The site on this bacterial transglutaminase-like domain-containing protein posed a mixed chemical problem. Acidic side chains lay beside small hydrophobic patches, with arginines and exposed backbone nearby, so a binder had to cover the greasy surfaces while finding partners for the polar groups around them.

Target sequence: MATGKHRWTKQEEAVFEKLTTPREIQDFLDGVEYSADPIYRCPRSVLRDRKAHCTDGALFAAAALSRLGEPALIIELTAVRDDDHLLAIYRKHGHYGAVAKSNFMSLRFREPVYRSLRELAMSYFPFYYNLDWEMSVRGYSTLLELDKPGDLPWRFEDGAVDAVIDRLVAVRHFRLLTSAMEAGLSRVDKRTYDACMAGANMAGVYVPGGTNG

Starting minibinder: MSKIEMTPEVVKEMFKILRAVGADESELRELKAQVAENPEYKDFIYREGLRMFIKLLRNKKWDPTDLVIKIAKAETFEEIKKLVKEYLEKEAKK

Predicted complex (target, then binder):
């Protein structure tokens, strides 16, 4: 039996009970304020504060997905001159989908229609750019299963998220582009740029040469 | 929990290491601002610096797996500096 602090309260349970599909989990995260705070929040803290950046949101989504019978899985997308991004991964029909918290509408939910993690990662590429209009994503990680080895309290303690980050740094990563591809990239077009910036909280946007905020 | 004390000297050396592996000046400026504005968030800053460092090594098409394991066991920043120096020298020979 878990200790009292490692059990969901009735109020916390009530929230999770409403989240019965990956889409509903995404809808919950879409309603949470995007966090520019310089901390990592565990899922309990996301529920308490109703704030999350991409790391916090991926962990929350992984916790919610695990209540639906999924293993708690995340991957990282890595970028140059831009924020990295985290995705909670789920599978259906033998294909990958994703739930993600993002300041940008285009970097969120993916239906489970991707045959591989590379395919899923590349689905974000056309919409992953920085304020210099540079297409910025460069890599993705292999799956990190949050409950293995199984005794890390990442759902309930912010400090345990530090260990998750340490593990994420260590897992294998894969490149998406060759050097020739990187050198030949166009800048994102204005129509795409404007559409994907719609509704973004500018305080949370990565600014080349400055701080977020 | 970070074992590494993020003193001003440690932060300065961290920036030197990041530059040596190709960190953009805009990225370094962002980390410096976080340090100045949020000194109480040492664990966050350490991990953001580590993530940036390891990402930059991967961008060079280097394999940082063994280095990450050794850094995780280090008890001081001086140990980390030594590990990093040895790693970079080894990769430069290839």
């Amino acid at each position: 039996m878990a200790t009292g602090k490692h059990r969901w309260t009735k109020q916390e349970e009530a929230v999770f009970e409403k989240l019965t599909t990956p889409r509903e989990i995404q809808d919950f995260l879409d309603g949470v304020e995007y966090s520019a705070d310089p901390i990592y929040r565990c899922p309990r803290s996301v529920l308490r504060d109703r704030k999350a950046h991409c790391t916090d949101g991926a962990l929350f989504a992984a916790a919610a997905l695990s209540r639906l019978g999924e293993p708690a899985l995340i991957i990282e997308l890595t970028a140059v001159r831009d924020d990295d991004h985290l995705l909670a991964i789920y599978r259906k029909h033998g294909h990958y989908g994703a739930v993600a918290k993002s300041n940008f509408m285009s970097l969120r939910f993916r239906e489970p229609v991707y045959r591989s993690l590379r395919e899923l990662a590349m689905s974000y590429f056309p919409f992953y750019y920085n304020l210099d209009w540079e297409m910025s994503v460069r890599g993705y990680s292999t799956l990190l299963e949050l409950d293995k080895p199984g005794d890390l309290p990442w759902r309930f303690e912010d400090g345990a998220v530090d260990a998750v980050i340490d593990r994420l740094v260590a897992v294998r990563h894969f490149r998406l582009l060759t050097s020739a591809m990187e050198a030949g990239l166009s800048r994102v077009d204005k129509r795409t740029y404007d559409a994907c910036m719609a509704g973004a909280n500018m305080a949370g946007v990565y600014v080349p040469g400055g701080t977020n905020g | 929990m970070s074992k590494i004390e993020m003193t001003p000297e440690v932060v300065k050396e961290m920036f030197k290491i990041l530059r040596a592996v190709g960190a953009d000046e805009s990225e370094l400026r962002e980390l410096k601002a976080q340090v100045a504005e949020n000194p109480e968030y040492k664990d966050f800053i350490y991990r953001e610096g580590l993530r940036m460092f390891i990402k930059l090594l991967r961008n060079k098409k280097w394999d940082p797996t063994d280095l990450v394991i050794k850094i995780a066991k280090a008890e001081t920043f001086e140990e980390i500096k030594k590990l990093v120096k040895e790693y970079l020298e080894k990769e430069a020979k290839k």

All structures and outcomes here are a model's predictions, plausible but untested by experiment.

In the starting design, the first baseline, helix 3 supplied much of the interface. Its F44 covered the target's P38–Y40 loop, while R47, R51 and K55 reached target carboxylates.

## Mutant 1: F44L, R51N, V68E

With F44L, R51N and V68E, predicted binding weakened sharply relative to the baseline. F44 had rested against target P38, I39 and Y40. R51 had formed a salt bridge with target E76 and lain along I165 and V169, and helix 4's V68 had covered target V169 and A170. The mutant could not be placed reliably. Losing a ring, removing a positive charge and putting a carboxylate on a hydrophobic patch were all plausible causes.

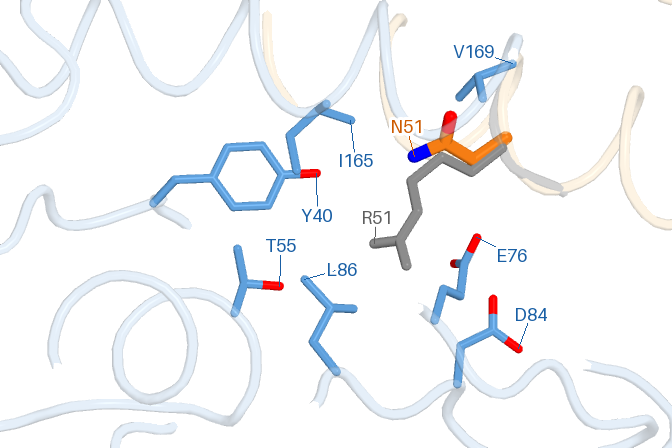
R51N overlaid on the earlier pose near target E76, I165 and V169, with the old side chain gray, the new one orange and target residues blue. Only one of the repeated predictions is pictured each time, with dashes for its possible hydrogen bonds; only those that persist from model to model count as bonds in the text.

## Mutant 2: R29T, Y41F, E48N

The model suggested that R29T, Y41F and E48N left affinity far lower than before. Helix 2's R29 had only grazed target G209, the loop residue Y41 had leaned on target P38 and I39, and helix 3's E48 had hydrogen-bonded to target Y40. No dependable binding arrangement emerged. The shorter, neutral asparagine may have missed Y40, but that substitution was not isolated.

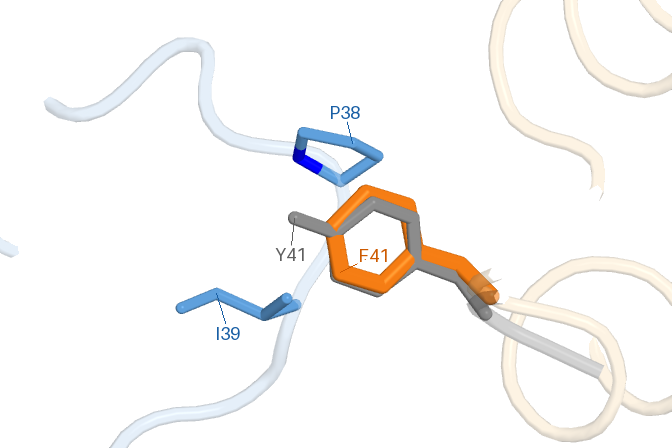
Y41F beside target P38 and I39.

## Mutant 3: T65E

For T65E, the predicted binding verdict was an improvement. T65, in helix 4, had made no lasting contact with the target. Glutamate lay along target R172 and H173 and hydrogen-bonded to the H173 backbone, so its extra reach probably helped. The binder also repositioned: S2 gained hydrogen bonds to target D166 and E30 met target R81, while S26 left target P208 and G209 and N38 left target P38. This mutant became the baseline.

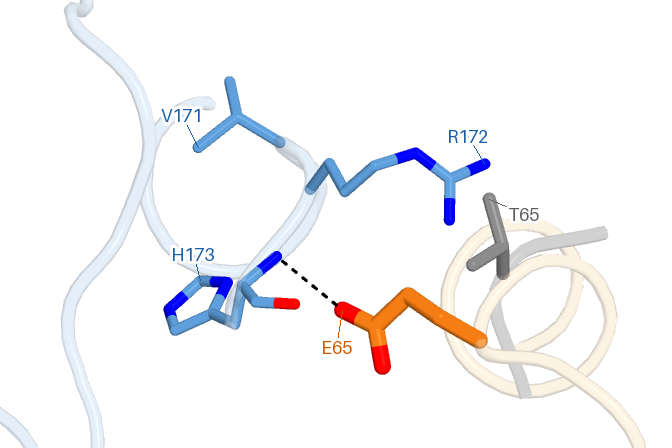
T65E near target V171, R172 and H173, with the old binder overlaid on the new pose.

## Mutant 4: Q34K, K82E, A92E

Q34K, K82E and A92E greatly weakened computed binding. Helix 2's Q34 had hydrogen-bonded to target N212, whereas the lysine found no regular partner. Binder positions 82 and 92, in helix 5, stayed off the interface. The binder moved, giving up its S2 and E30 contacts with target D166 and R81, and its D43 approached target D162, a likely repulsion.

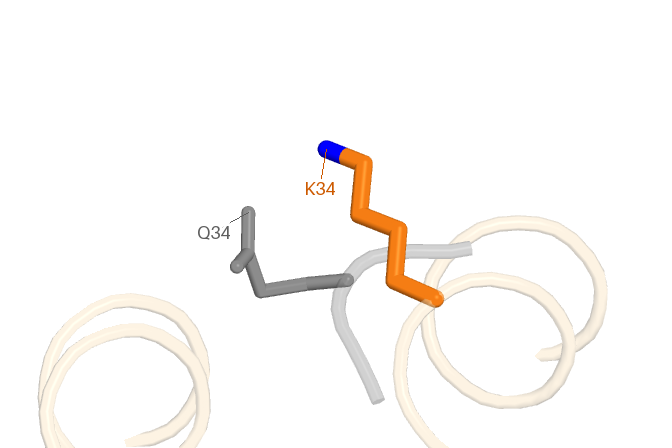
Q34K, with the old binder overlaid on the new pose and no target residue close enough to draw.

## Mutant 5: A72F

According to the model, A72F left affinity much lower. Helix 4's alanine had fitted against target V169 and A170, but the phenylalanine lay against target D166 instead. The ring was probably too large for the original spot. The binder shifted, and S2 lost its hydrogen bonds to that same aspartate.

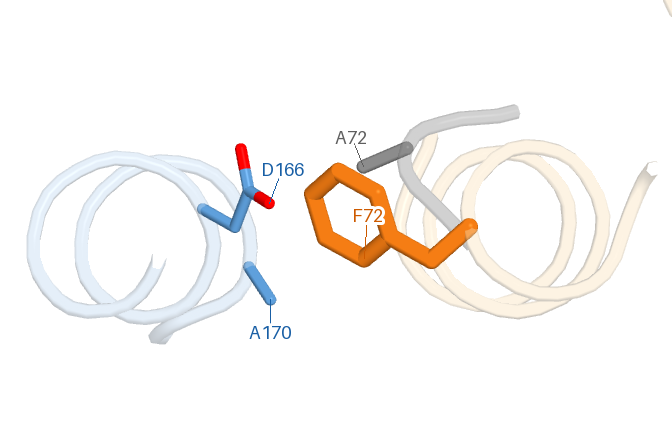
A72F near target D166 and A170, with the old binder overlaid on the new pose.

## Mutant 6: I80V

The computed verdict on I80V was far worse binding. Neither side chain at this helix 5 position engaged the target. Binder S2 lost a hydrogen bond to target D166, and binder A33 lost touch with target G210. Removing a carbon might have loosened the binder's own packing, but the contacts did not account for so large a drop.

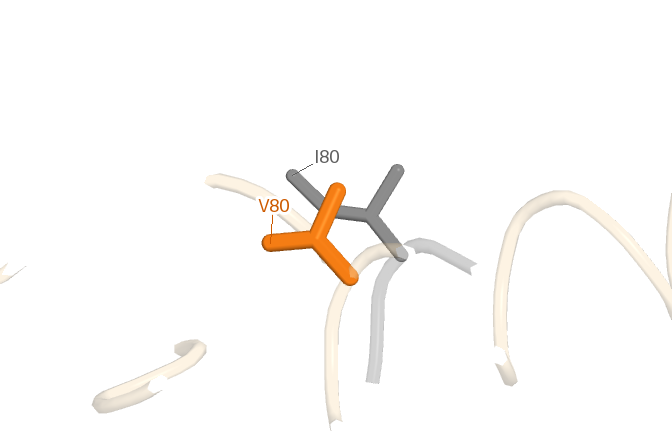
I80V, with the old binder overlaid on the new pose and no target residue in range.

## Mutant 7: G49V, P64Y, E65D

With G49V, P64Y and E65D, predicted binding weakened. Binder positions 49, in helix 3, and 64, in a loop, made no persistent target contact before or after. Aspartate at 65 kept the hydrogen bond to the target's H173 backbone and formed a salt bridge with R172, but lost glutamate's close fit along both residues. Binder W62 gained contact with target G139 and H173. The shorter acid may have cost something, although either companion substitution could have been responsible.

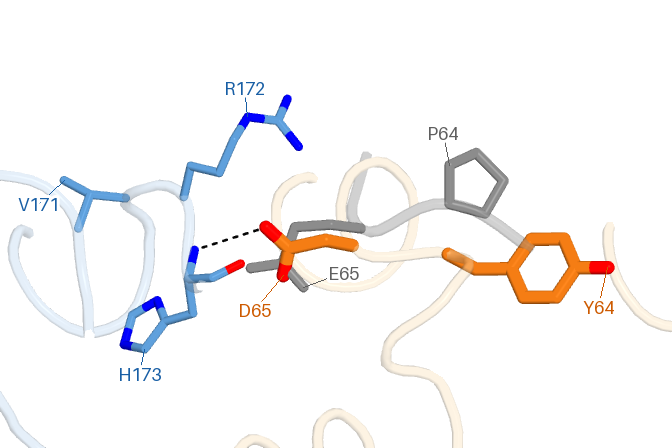
E65D and P64Y near target V171, R172 and H173.

## Mutant 8: A92E

The model put affinity lower with A92E alone. This position near the end of helix 5 held no target contact as either residue. Even so, the binder moved, and S2 and E30 parted from target D166 and R81. No direct interaction explained the decline.

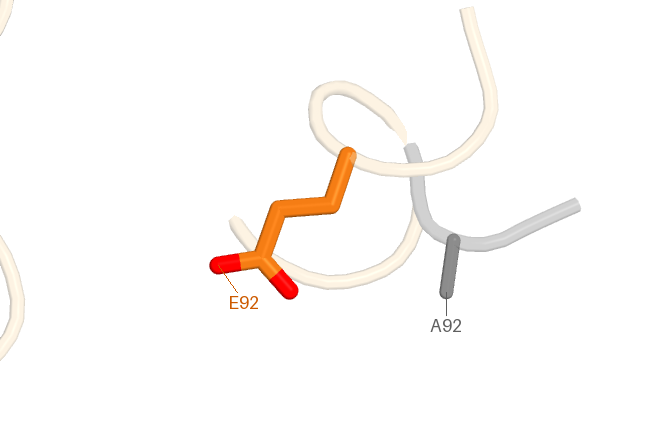
A92E, with the old binder overlaid on the new pose and no target residue near enough to show.

## Mutant 9: K16E

For K16E, modelled binding worsened greatly. The charge reversal was in helix 1, and neither side chain engaged the target. Binder S2 and E30 again lost their partners, and binder D43 neared target D162. A more negative binder might suit this partly acidic site poorly, but there was no local explanation.

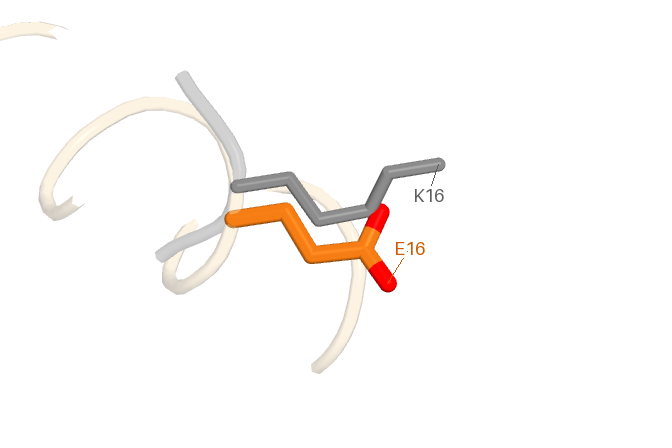
K16E, with the old binder overlaid on the new pose and no target residue within reach.

## Mutant 10: Q34K

Q34K by itself sharply weakened predicted binding. It exchanged glutamine's hydrogen bond to target N212 for a salt bridge with target D83. The binder shifted, losing the same S2 and E30 contacts and bringing D43 near target D162. The new ion pair apparently did not compensate for the rearrangement.

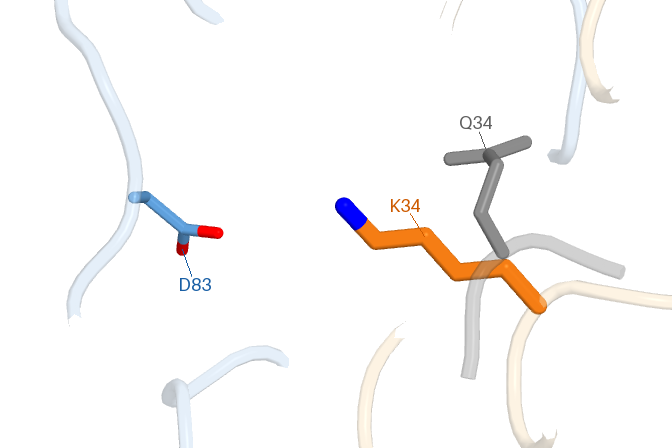
Q34K beside target D83, with the old binder overlaid on the new pose.

## Mutant 11: A33E, Y41F, I54T

The model suggested far lower affinity with A33E, Y41F and I54T. Helix 2's A33 had nestled against target G209 and G210, a contact that glutamate did not keep. Helix 3's I54 had covered target V169, which the smaller, more polar threonine only brushed. F41 reached target I39 as well as P38, and the binder moved. The lost nonpolar contacts were plausible causes, though neither was tested separately.

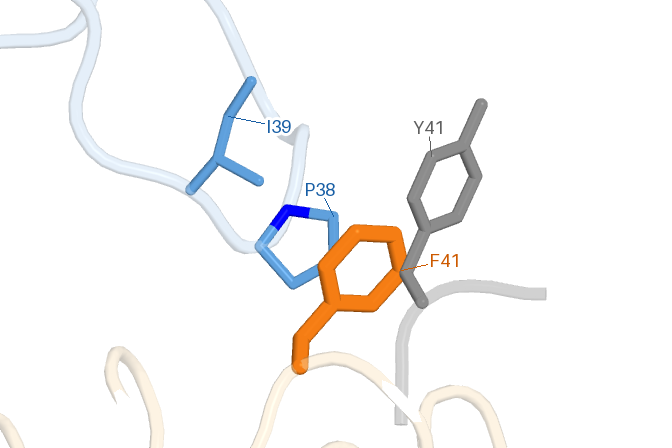
Y41F near target P38 and I39, with the old binder overlaid on the new pose.

## Mutant 12: S26Y

The predicted verdict on S26Y was much worse binding. Helix 2's serine had skimmed target R81, whereas tyrosine spread across the target's V207–G210 stretch. As the binder shifted, E30 lost its contact with target R81 and its hydrogen bond to Y206, and A33 left target G209. The ring seemed to gain its surface at its neighbors' expense.

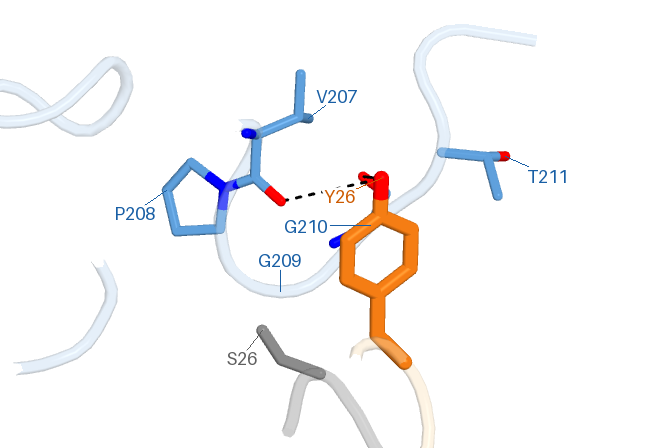
S26Y along target V207 to T211, with the old binder overlaid on the new pose.

## Mutant 13: Y41F

Y41F alone greatly weakened computed binding. Phenylalanine kept the contact with target P38 and added I39, but the binder moved and S2 and E30 lost target D166 and R81. The missing hydroxyl had shown no hydrogen bond to the target, so its importance remained unexplained. All the mutants carrying Y41F had fared badly.

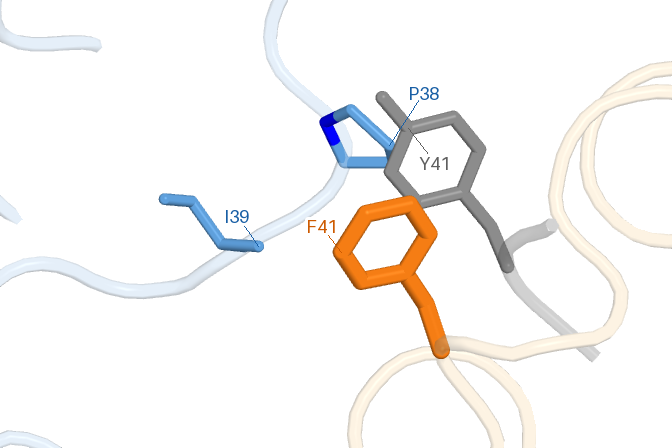
Y41F against target P38 and I39.

## Mutant 14: Q34K, N59Q, P64N

The model placed affinity higher with Q34K, N59Q and P64N. K34 gave up the hydrogen bond to target N212, and position 64 stayed out of contact. At the end of helix 3, N59 had lightly touched target V80 and R175, while the longer glutamine grazed T78, A79, V80 and R138. Elsewhere, binder Y41 gained target I39, R51 hydrogen-bonded to target Y40, and W62 met target G139. S2 lost its backbone hydrogen bond to target D166.

Because Q34K alone had been unfavorable, the gain presumably depended on N59Q, P64N or the combination. All three were carried into the new baseline.

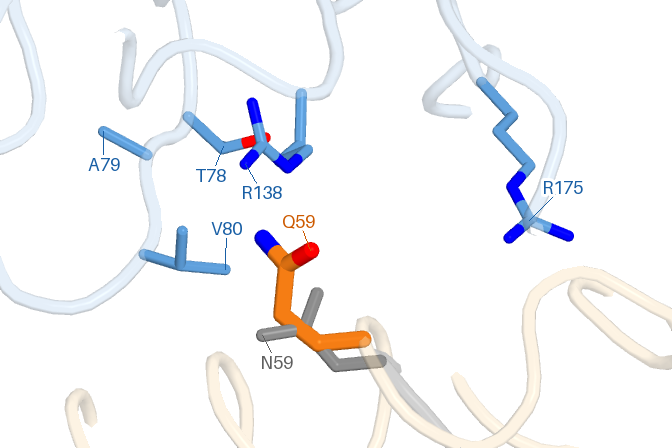
N59Q near target T78, A79, V80, R138 and R175.

## Mutant 15: E5K, A20K, K61L

For E5K, A20K and K61L, predicted binding held about steady. Binder loop positions 5 and 61 and helix 1 position 20 had no sustained target contact before or after, which probably explained the tolerance. Binder S26 gained a hydrogen bond to target R81 without evident benefit. The baseline was kept.

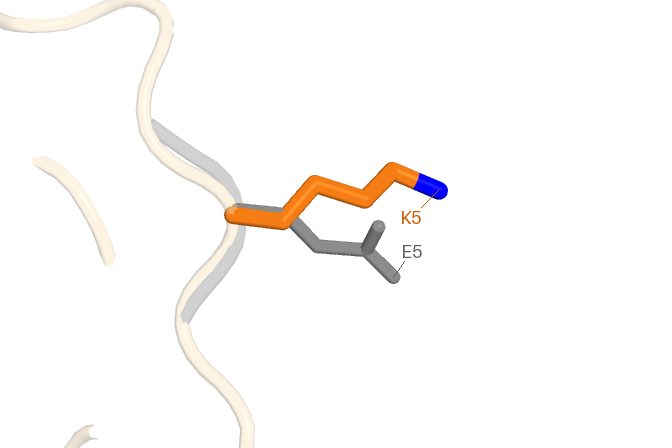
E5K, with no target residue close enough to draw.

## Mutant 16: S26E, L28F, K90R

With S26E, L28F and K90R, computed binding was essentially unchanged. Glutamate gave up serine's slight contact with target R81, and binder positions 28 and 90 remained off the interface. Binder E30 lost its fit against target R81, Y206 and P208, while D24 formed a salt bridge with R81 and E27 hydrogen-bonded to Y206. These neighboring acids may have stood in for E30. The baseline was again kept.

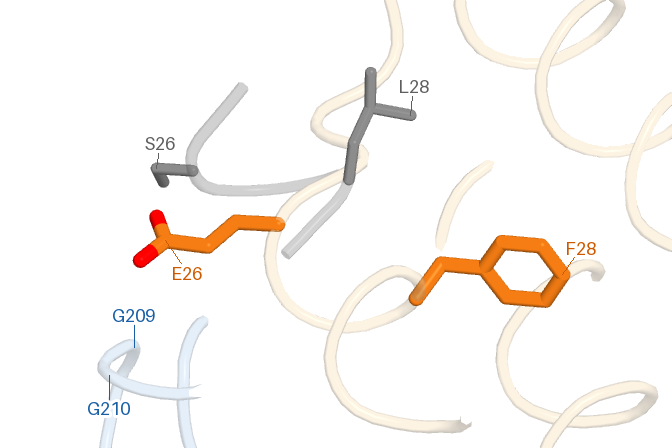
S26E and L28F near target G209 and G210, with the old binder overlaid on the new pose.

## What the predictions favored

The best design was mutant 14, carrying Q34K, N59Q, P64N and T65E. Its interface was modelled with confidence, and its predicted binding was far better than that of the starting design.

Final sequence: MSKIEMTPEVVKEMFKILRAVGADESELRELKAKVAENPEYKDFIYREGLRMFIKLLRQKKWDNEDLVIKIAKAETFEEIKKLVKEYLEKEAKK

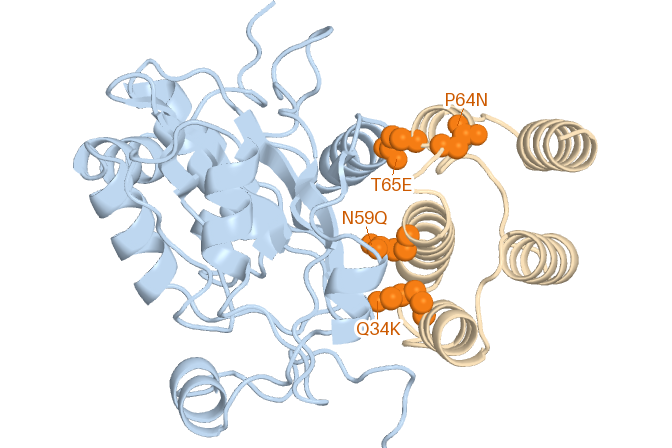
The final complex, with the target pale blue, the binder pale orange and the changed side chains as orange spheres.

The predictions favored long, positive side chains on helix 3 facing the target's acids: R47 at D162, R51 at D162 and D166, and K55 at D84. Aromatic binder residues covered target loops and strands, with Y41 and F44 at P38–Y40 and W62 at G139 and H173–R175. The target's V169–V171 patch was met by nonpolar I54, I69 and a small A72.

Among polar contacts, the clearest predicted gain came from glutamate at binder position 65, reaching the target's H173 backbone. Binder D66 paired with target R172, E48 with Y40, E30 with Y206 and S2 with D166, although the roles of these were not isolated.

The model disfavored bulky rings at binder positions 26 and 72 and removal of the Y41 hydroxyl. It also disfavored K16E, I80V and A92E, so distance from the interface did not make a substitution safe. An added contact or salt bridge often came with weaker predicted binding when the binder shifted and lost contacts it already had.